# Designing a minibinder against a Nocardia carrier domain-containing protein

The target is a carrier domain-containing protein from Nocardia.

Target sequence, possibly one domain of the protein: MPNPTEPAAVAGAAVCDLFAQELKTPVQLDDVIEQLPNIESVRFMRILTRIEDHFGIVLDDEAVFAVATVGELAQIVAEPSSGTHA

Starting binder sequence: NNMSREEALEIKEELLVRMKELRKEIEEVAKKFEQGMPKKELINLLDKPYGKLFQVLKAILKIPFEDIREELIEVLTQVLDVADDLMAKVKAL

The predicted pose of the binder on its target:
Amino acid sequence: MPNPTEPAAVAGAAVCDLFAQELKTPVQLDDVIEQLPNIESVRFMRILTRIEDHFGIVLDDEAVFAVATVGELAQIVAEPSSGTHA
Amino acid sequence: NNMSREEALEIKEELLVRMKELRKEIEEVAKKFEQGMPKKELINLLDKPYGKLFQVLKAILKIPFEDIREELIEVLTQVLDVADDLMAKVKAL
């Protein structure tokens, strides 16, 4: 399937979808994670594991808990700074 | 994923011990909050348990027995609730 946009844009759409699946509500890149409906730390952590599985990456524990918005998390996901597949 | 149930039960006990230790760590930060430790130092101390609890979740998800996973996730959620309640108080400083 063609990817006519930046890798960050593709990652952003997938990250929003993974949030929406867990929280059962639409999620946008500019949403503040702490303010999302139904957000709890265990659900956020499950979303992080699903992101790791979807993209085949290992997320930086320190970086991912420091972000404020879904878009900031998506930017971390799009960076090639992660190690090998877990 | 080819783990026996006996092996999974041993891992469960190890993870329960680890979560008990992490809960104690969070409770020690709560004592420092009550003693008036500055906001920034408290946030720094709380960041460590969150990262360790994320690693605990990843270990739980590798266990191939749903009943064992569900029990461990319930305990993990309880520990995260303690951390979240404290973090909310710290952020309100």

All structures and binding effects described here are computed predictions, with no experimental measurement behind them.

## The binder surface outside the interface

The first design makes Gln35Ala + Val82Lys in binder helices 1 and 3, where neither original residue has a steady contact with the target. It scores about level with the starting binder. The new side chains also lack steady contacts, which probably explains the tolerance. The starting binder remains the parent sequence, the basis of each new design until one scores above it.

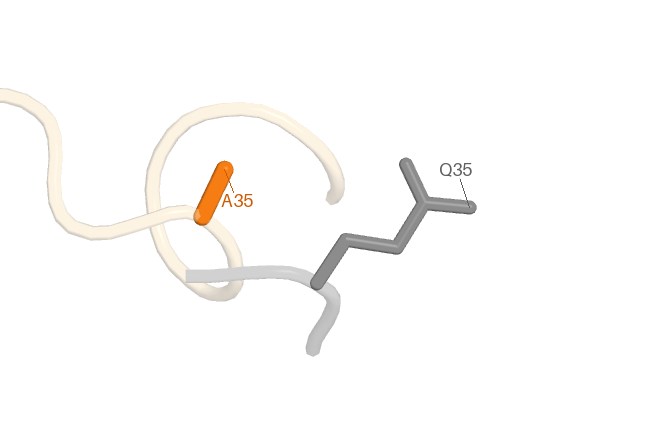
Binder mutation Gln35Ala, with the old side chain in gray and the new in orange; target residues, blue in close-ups, are too distant to appear here. Throughout, dashed lines are the polar contacts of just the one model drawn; a bond that most other predictions lack is treated as absent in the text.

## The contact face of helices 2 and 3

Tyr50Asn replaces a helix 2 residue that lightly brushes the target's Ser41, Met45 and Phe65. The design scores far below the parent sequence. Asn50 rests against Phe65, so contact survives, but a small amide may be a poor substitute for a broad aromatic ring.

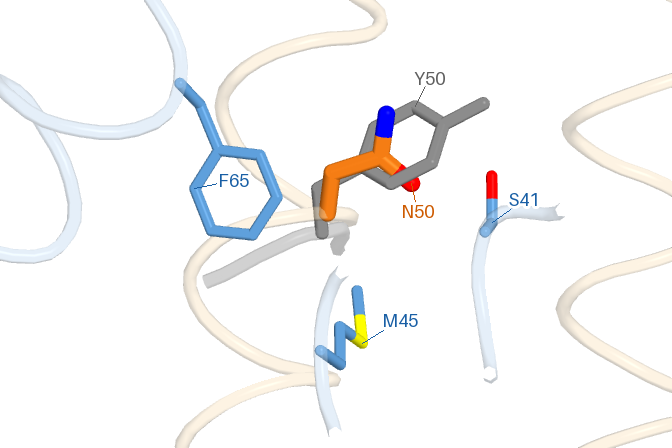
Binder mutation Tyr50Asn beside target Ser41, Met45 and Phe65.

Leu61Val shortens a helix 2 side chain that lies against target Thr49. This mutation is predicted to weaken binding. Val61 has no lasting target contact, suggesting that valine, though still hydrophobic, lacks the necessary reach.

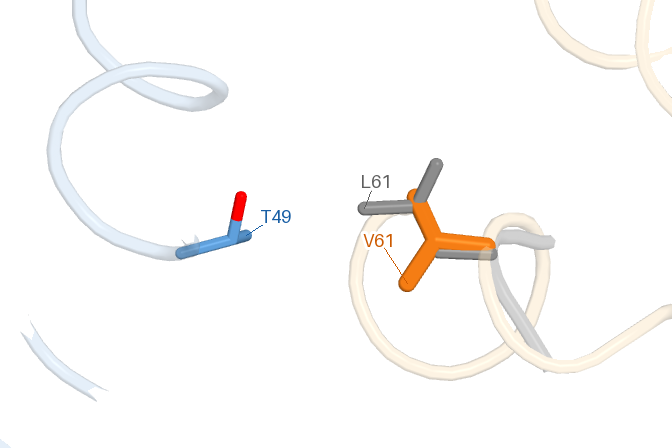
Binder mutation Leu61Val beside target Thr49.

In helix 3, Asp84Gln changes the residue that hydrogen-bonds to target Ser41. By the model, this design is much less likely to bind. It cannot be placed reliably on the target, so its contacts are unknown. The short, charged aspartate may meet the serine hydroxyl in a way that a longer, neutral amide cannot.

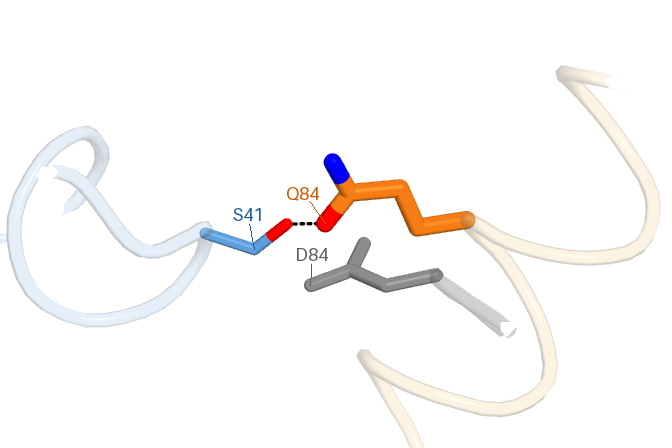
Binder mutation Asp84Gln with target Ser41.

Tyr50Phe + Leu61Glu removes the hydroxyl from the ring near target Ser41, Met45 and Phe65, and puts an acid in place of the leucine touching Thr49. The pair is predicted to weaken binding greatly. Phe50 only grazes Ser41 and Met45, while Glu61 trades the Thr49 packing for a salt bridge to target Arg46. A new ion pair does not guarantee a gain, although either mutation could be responsible here.

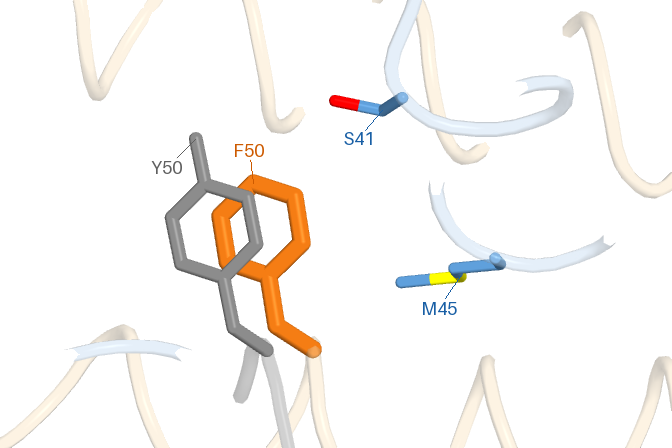
Binder mutation Tyr50Phe near target Ser41 and Met45.

Lys58Ala trims a helix 2 residue that packs against target Thr49 and forms a salt bridge with Glu52. The result scores far below the parent sequence, and no dependable bound arrangement emerges. Lysine probably does two jobs here, packing with its hydrocarbon stem and pairing with its charged tip, and alanine is equipped for neither.

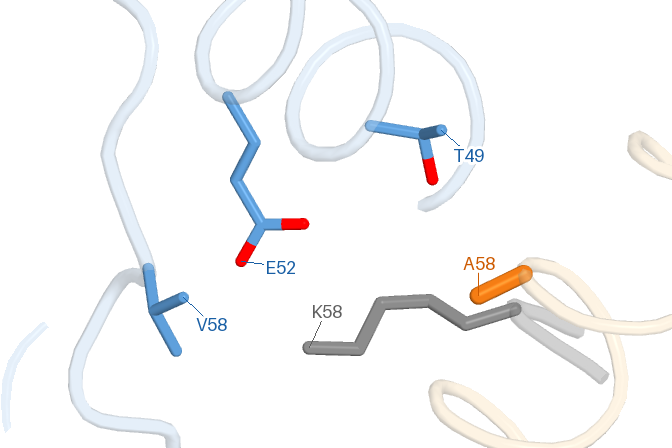
Binder mutation Lys58Ala with target Thr49, Glu52 and Val58.

Leu80Ser + Asp84Ser alters both the leucine covering target Ser41, Val42 and Met45 and the aspartate bonded to Ser41. The model finds this design much less likely to bind. Ser84 keeps the hydrogen bond and binder Leu53 now packs against Met45, but Ser80 scarcely reaches the leucine's former partners. Lost hydrophobic packing is a plausible cause, though the lost charge at position 84 may also matter.

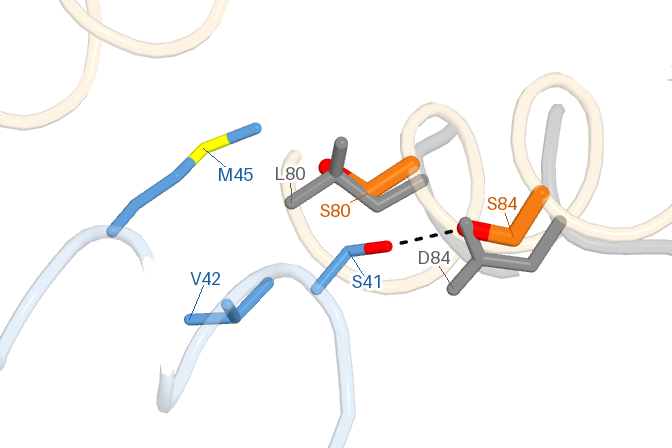
Binder mutations Leu80Ser + Asp84Ser with target Ser41, Val42 and Met45.

Leu61His puts an imidazole ring in place of the leucine against target Thr49. Predicted binding weakens sharply. His61 still packs against Thr49, so reach alone appears insufficient. Taken with the valine result, this suggests that the position needs both length and nonpolar character.

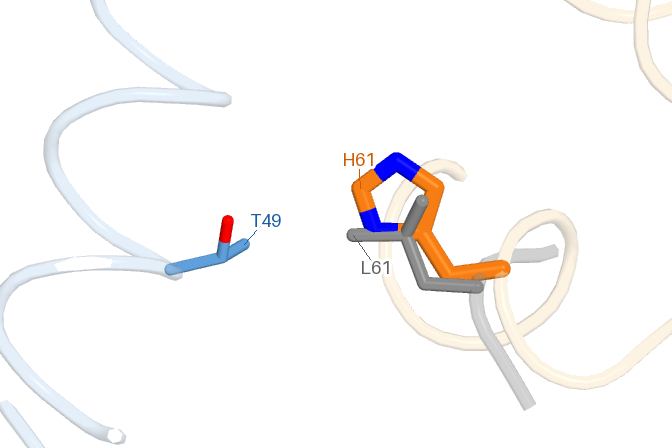
Binder mutation Leu61His beside target Thr49.

Asp84Gly removes the side chain that hydrogen-bonds to target Ser41. This design scores far below the parent sequence. Gly84 makes no steady target contact, so the missing bond is a likely cost, and glycine's flexibility may also destabilize helix 3.

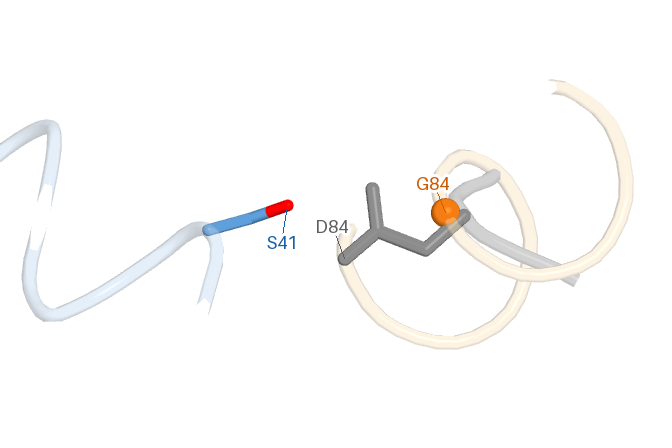
Binder mutation Asp84Gly near target Ser41.

Leu53Asp + Lys58Ser changes a helix 2 leucine that just reaches target Met45, along with the lysine that engages Thr49 and Glu52. Binding becomes much less likely, by the model, and no reliable placement on the target is found. The loss of Lys58 may be enough, as with alanine, while an acid near nonpolar Met45 could add a penalty that this pair cannot isolate.

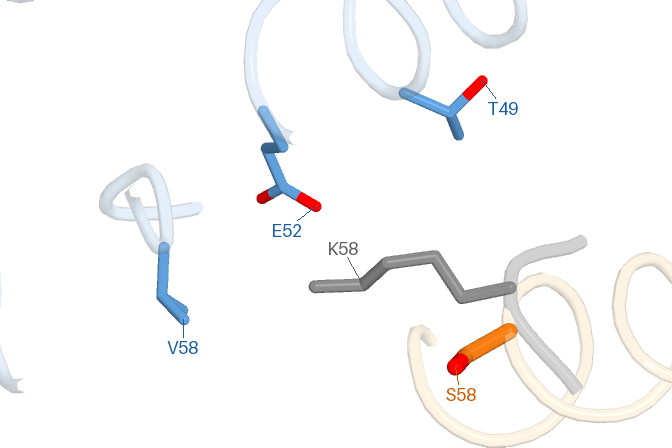
Binder mutation Lys58Ser, overlaid on the pose of the parent sequence, with target Thr49, Glu52 and Val58.

Arg23Gly + Leu57Phe combines a helix 1 position that has no steady target contact with a helix 2 leucine lying against target Met45 and Arg46. The design scores above the parent sequence. Phe57 keeps both partners and adds target Thr49, while Gly23 stays out of the interface. The larger ring probably covers the target helix more fully, although neither mutation is tested alone. Both are carried forward in the new parent sequence.

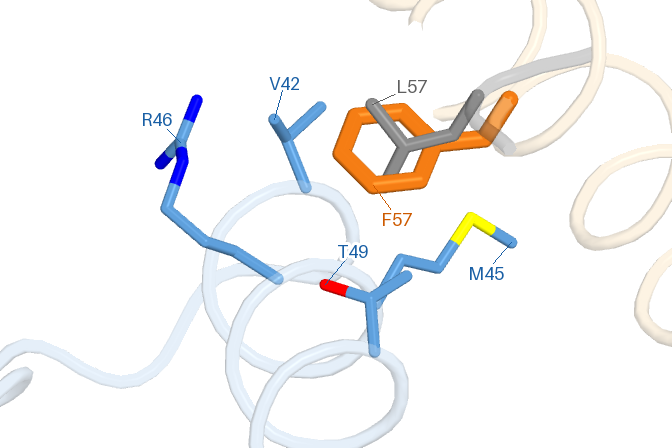
Binder mutation Leu57Phe with target Val42, Met45, Arg46 and Thr49.

## The patch around target Phe65, and binder helix 1

Tyr50Asn is now made in this background, where Tyr50 packs against target Phe65. The mutation is predicted to weaken binding. Asn50 still meets Phe65, but a contact between binder Thr77 and target Val42 disappears. As before, the amide seems unable to replace the ring, and the loss elsewhere hints that the binder sits differently.

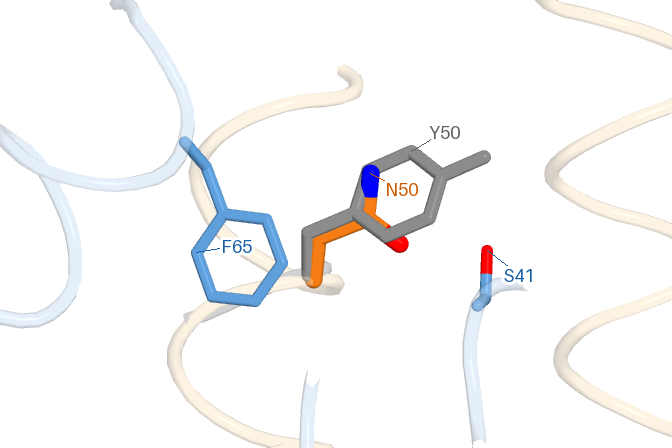
Binder mutation Tyr50Asn with target Ser41 and Phe65.

Glu10Lys reverses the charge of a helix 1 residue with no regular partner on the target. Predicted binding is essentially unchanged. Lys10 finds no partner either, so charge here probably matters little, and the parent sequence keeps Glu10.

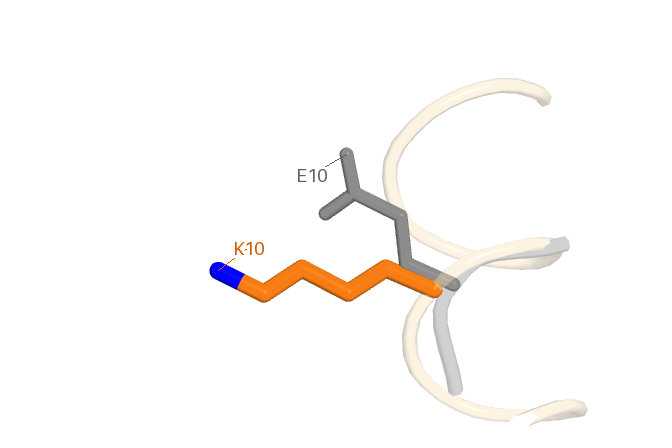
Binder mutation Glu10Lys, with no target residue near enough to draw.

Leu16Glu + Tyr50Asn changes a helix 1 leucine outside the interface together with the tyrosine on target Phe65. The design scores below the parent sequence. Glu16 gains no steady contact, Asn50 touches Phe65, and binder Thr77 again loses target Val42. The resemblance to Tyr50Asn alone suggests that this mutation is enough to account for the decline.

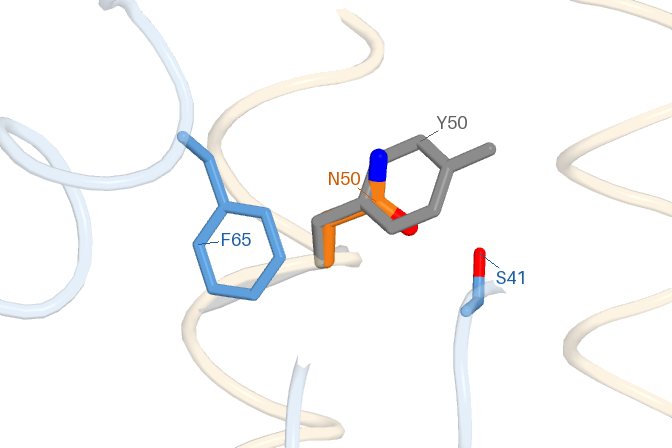
Binder mutation Tyr50Asn beside target Ser41 and Phe65.

Tyr50Leu exchanges the aromatic side chain against target Phe65 for an aliphatic one. By the model, the design is far less likely to bind. Leu50 keeps the Phe65 contact, and binder Gln55 and Lys58 gain packing against target Asp61 and Glu52, respectively, while the Thr77 contact with target Val42 is lost. These shifts do not readily explain so large a drop, but hydrophobicity alone seems insufficient at position 50.

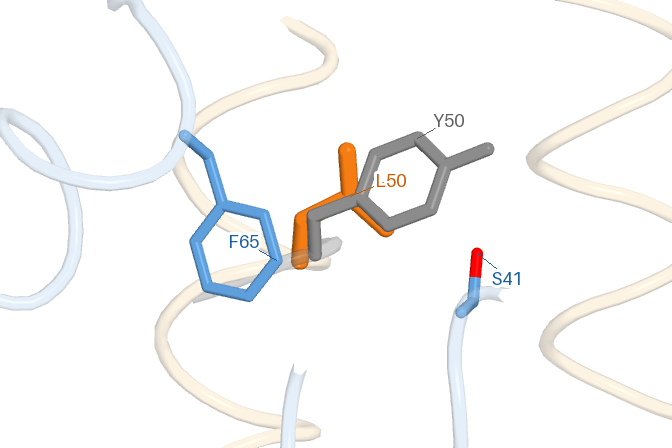
Binder mutation Tyr50Leu with target Ser41 and Phe65.

## The center and edge of the helix 2 face

Phe54Tyr + Phe57Leu adds a hydroxyl to the ring seated among target Met45, Leu48, Thr49 and Phe65, and restores leucine where Phe57 spans Met45, Arg46 and Thr49. The combination is predicted to weaken binding. Tyr54 retains its packing and gains a hydrogen bond to target Glu52, whereas Leu57 no longer reaches Thr49. This fits a benefit from Phe57, but the cost of burying a hydroxyl at position 54 could also contribute.

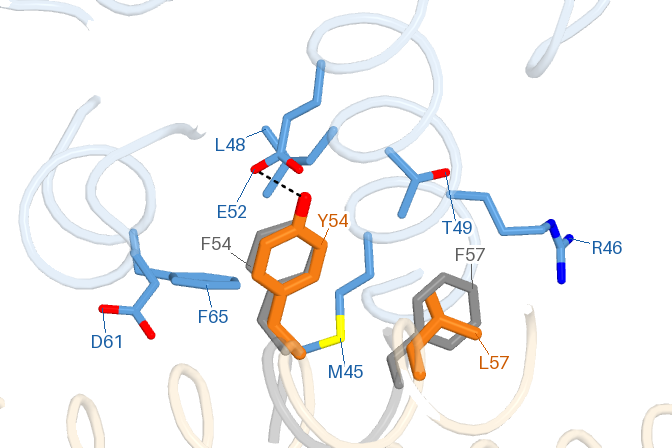
Binder mutations Phe54Tyr + Phe57Leu with target Met45, Arg46, Leu48, Thr49, Glu52, Asp61 and Phe65.

Asp47Asn neutralizes a helix 2 residue that only skims target Phe65 and Ala66. The design scores above the parent sequence, and the mutation is kept. Asn47 touches the same residues just as lightly; elsewhere, binder Lys58 gains packing against target Glu52 and binder Thr77 loses target Val42. Both shifts also accompany Tyr50Leu, so the contacts do not explain the gain. Removing a negative charge may ease repulsion from the target's Asp61 and Glu62.

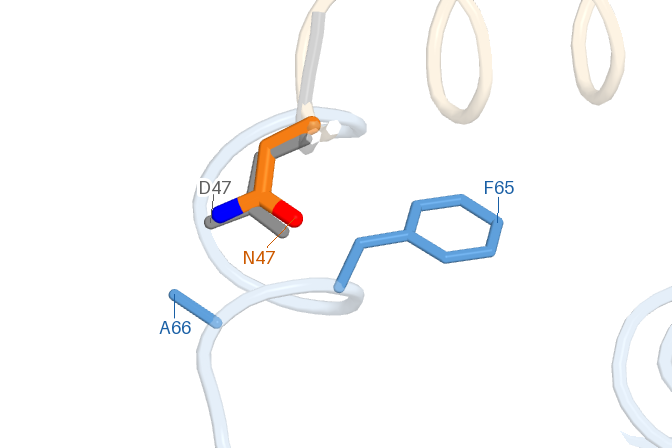
Binder mutation Asp47Asn near target Phe65 and Ala66.

## The whole interface

The best design overall carries Arg23Gly + Asp47Asn + Leu57Phe. It scores far above the starting binder, and its interface is predicted with confidence.

Final binder sequence: NNMSREEALEIKEELLVRMKELGKEIEEVAKKFEQGMPKKELINLLNKPYGKLFQVFKAILKIPFEDIREELIEVLTQVLDVADDLMAKVKAL

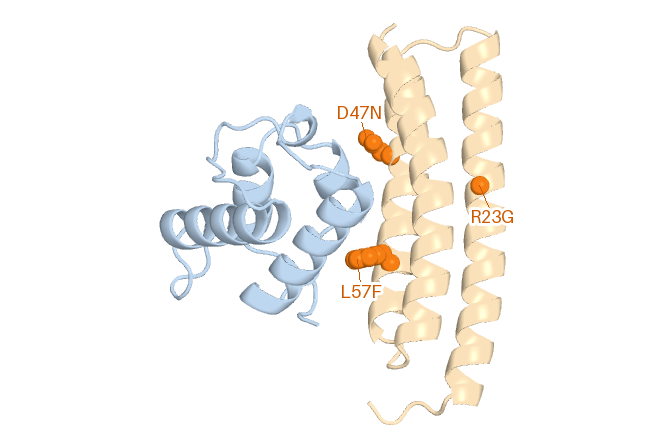
The final complex, with the target in pale blue, the binder in pale orange and side chains that differ from the start as orange spheres.

The predictions favor a binder that covers the target helix from Ser41 to Glu52, and nearby Phe65, with large, mostly nonpolar side chains. On binder helix 2, Phe54 occupies the center, Tyr50 meets target Phe65, and Leu61 reaches target Thr49. An aromatic ring at position 57 appears to suit target Met45, Arg46 and Thr49. From helix 3, Leu80 covers target Ser41, Val42 and Met45.

Around this core, the predictions favor a long, positive side chain at binder position 58 for target Glu52, aspartate at 84 for target Ser41, and neutral asparagine over aspartate at 47. Binder Gln55 hydrogen-bonds to target Asp61 and binder Lys91 pairs with target Glu34, although neither is tested by mutation.

The changes to avoid, by the model, are shortening Lys58, replacing Tyr50 or Asp84, and putting small or polar residues into the nonpolar patch. Designs that alter only positions outside the interface make little predicted difference.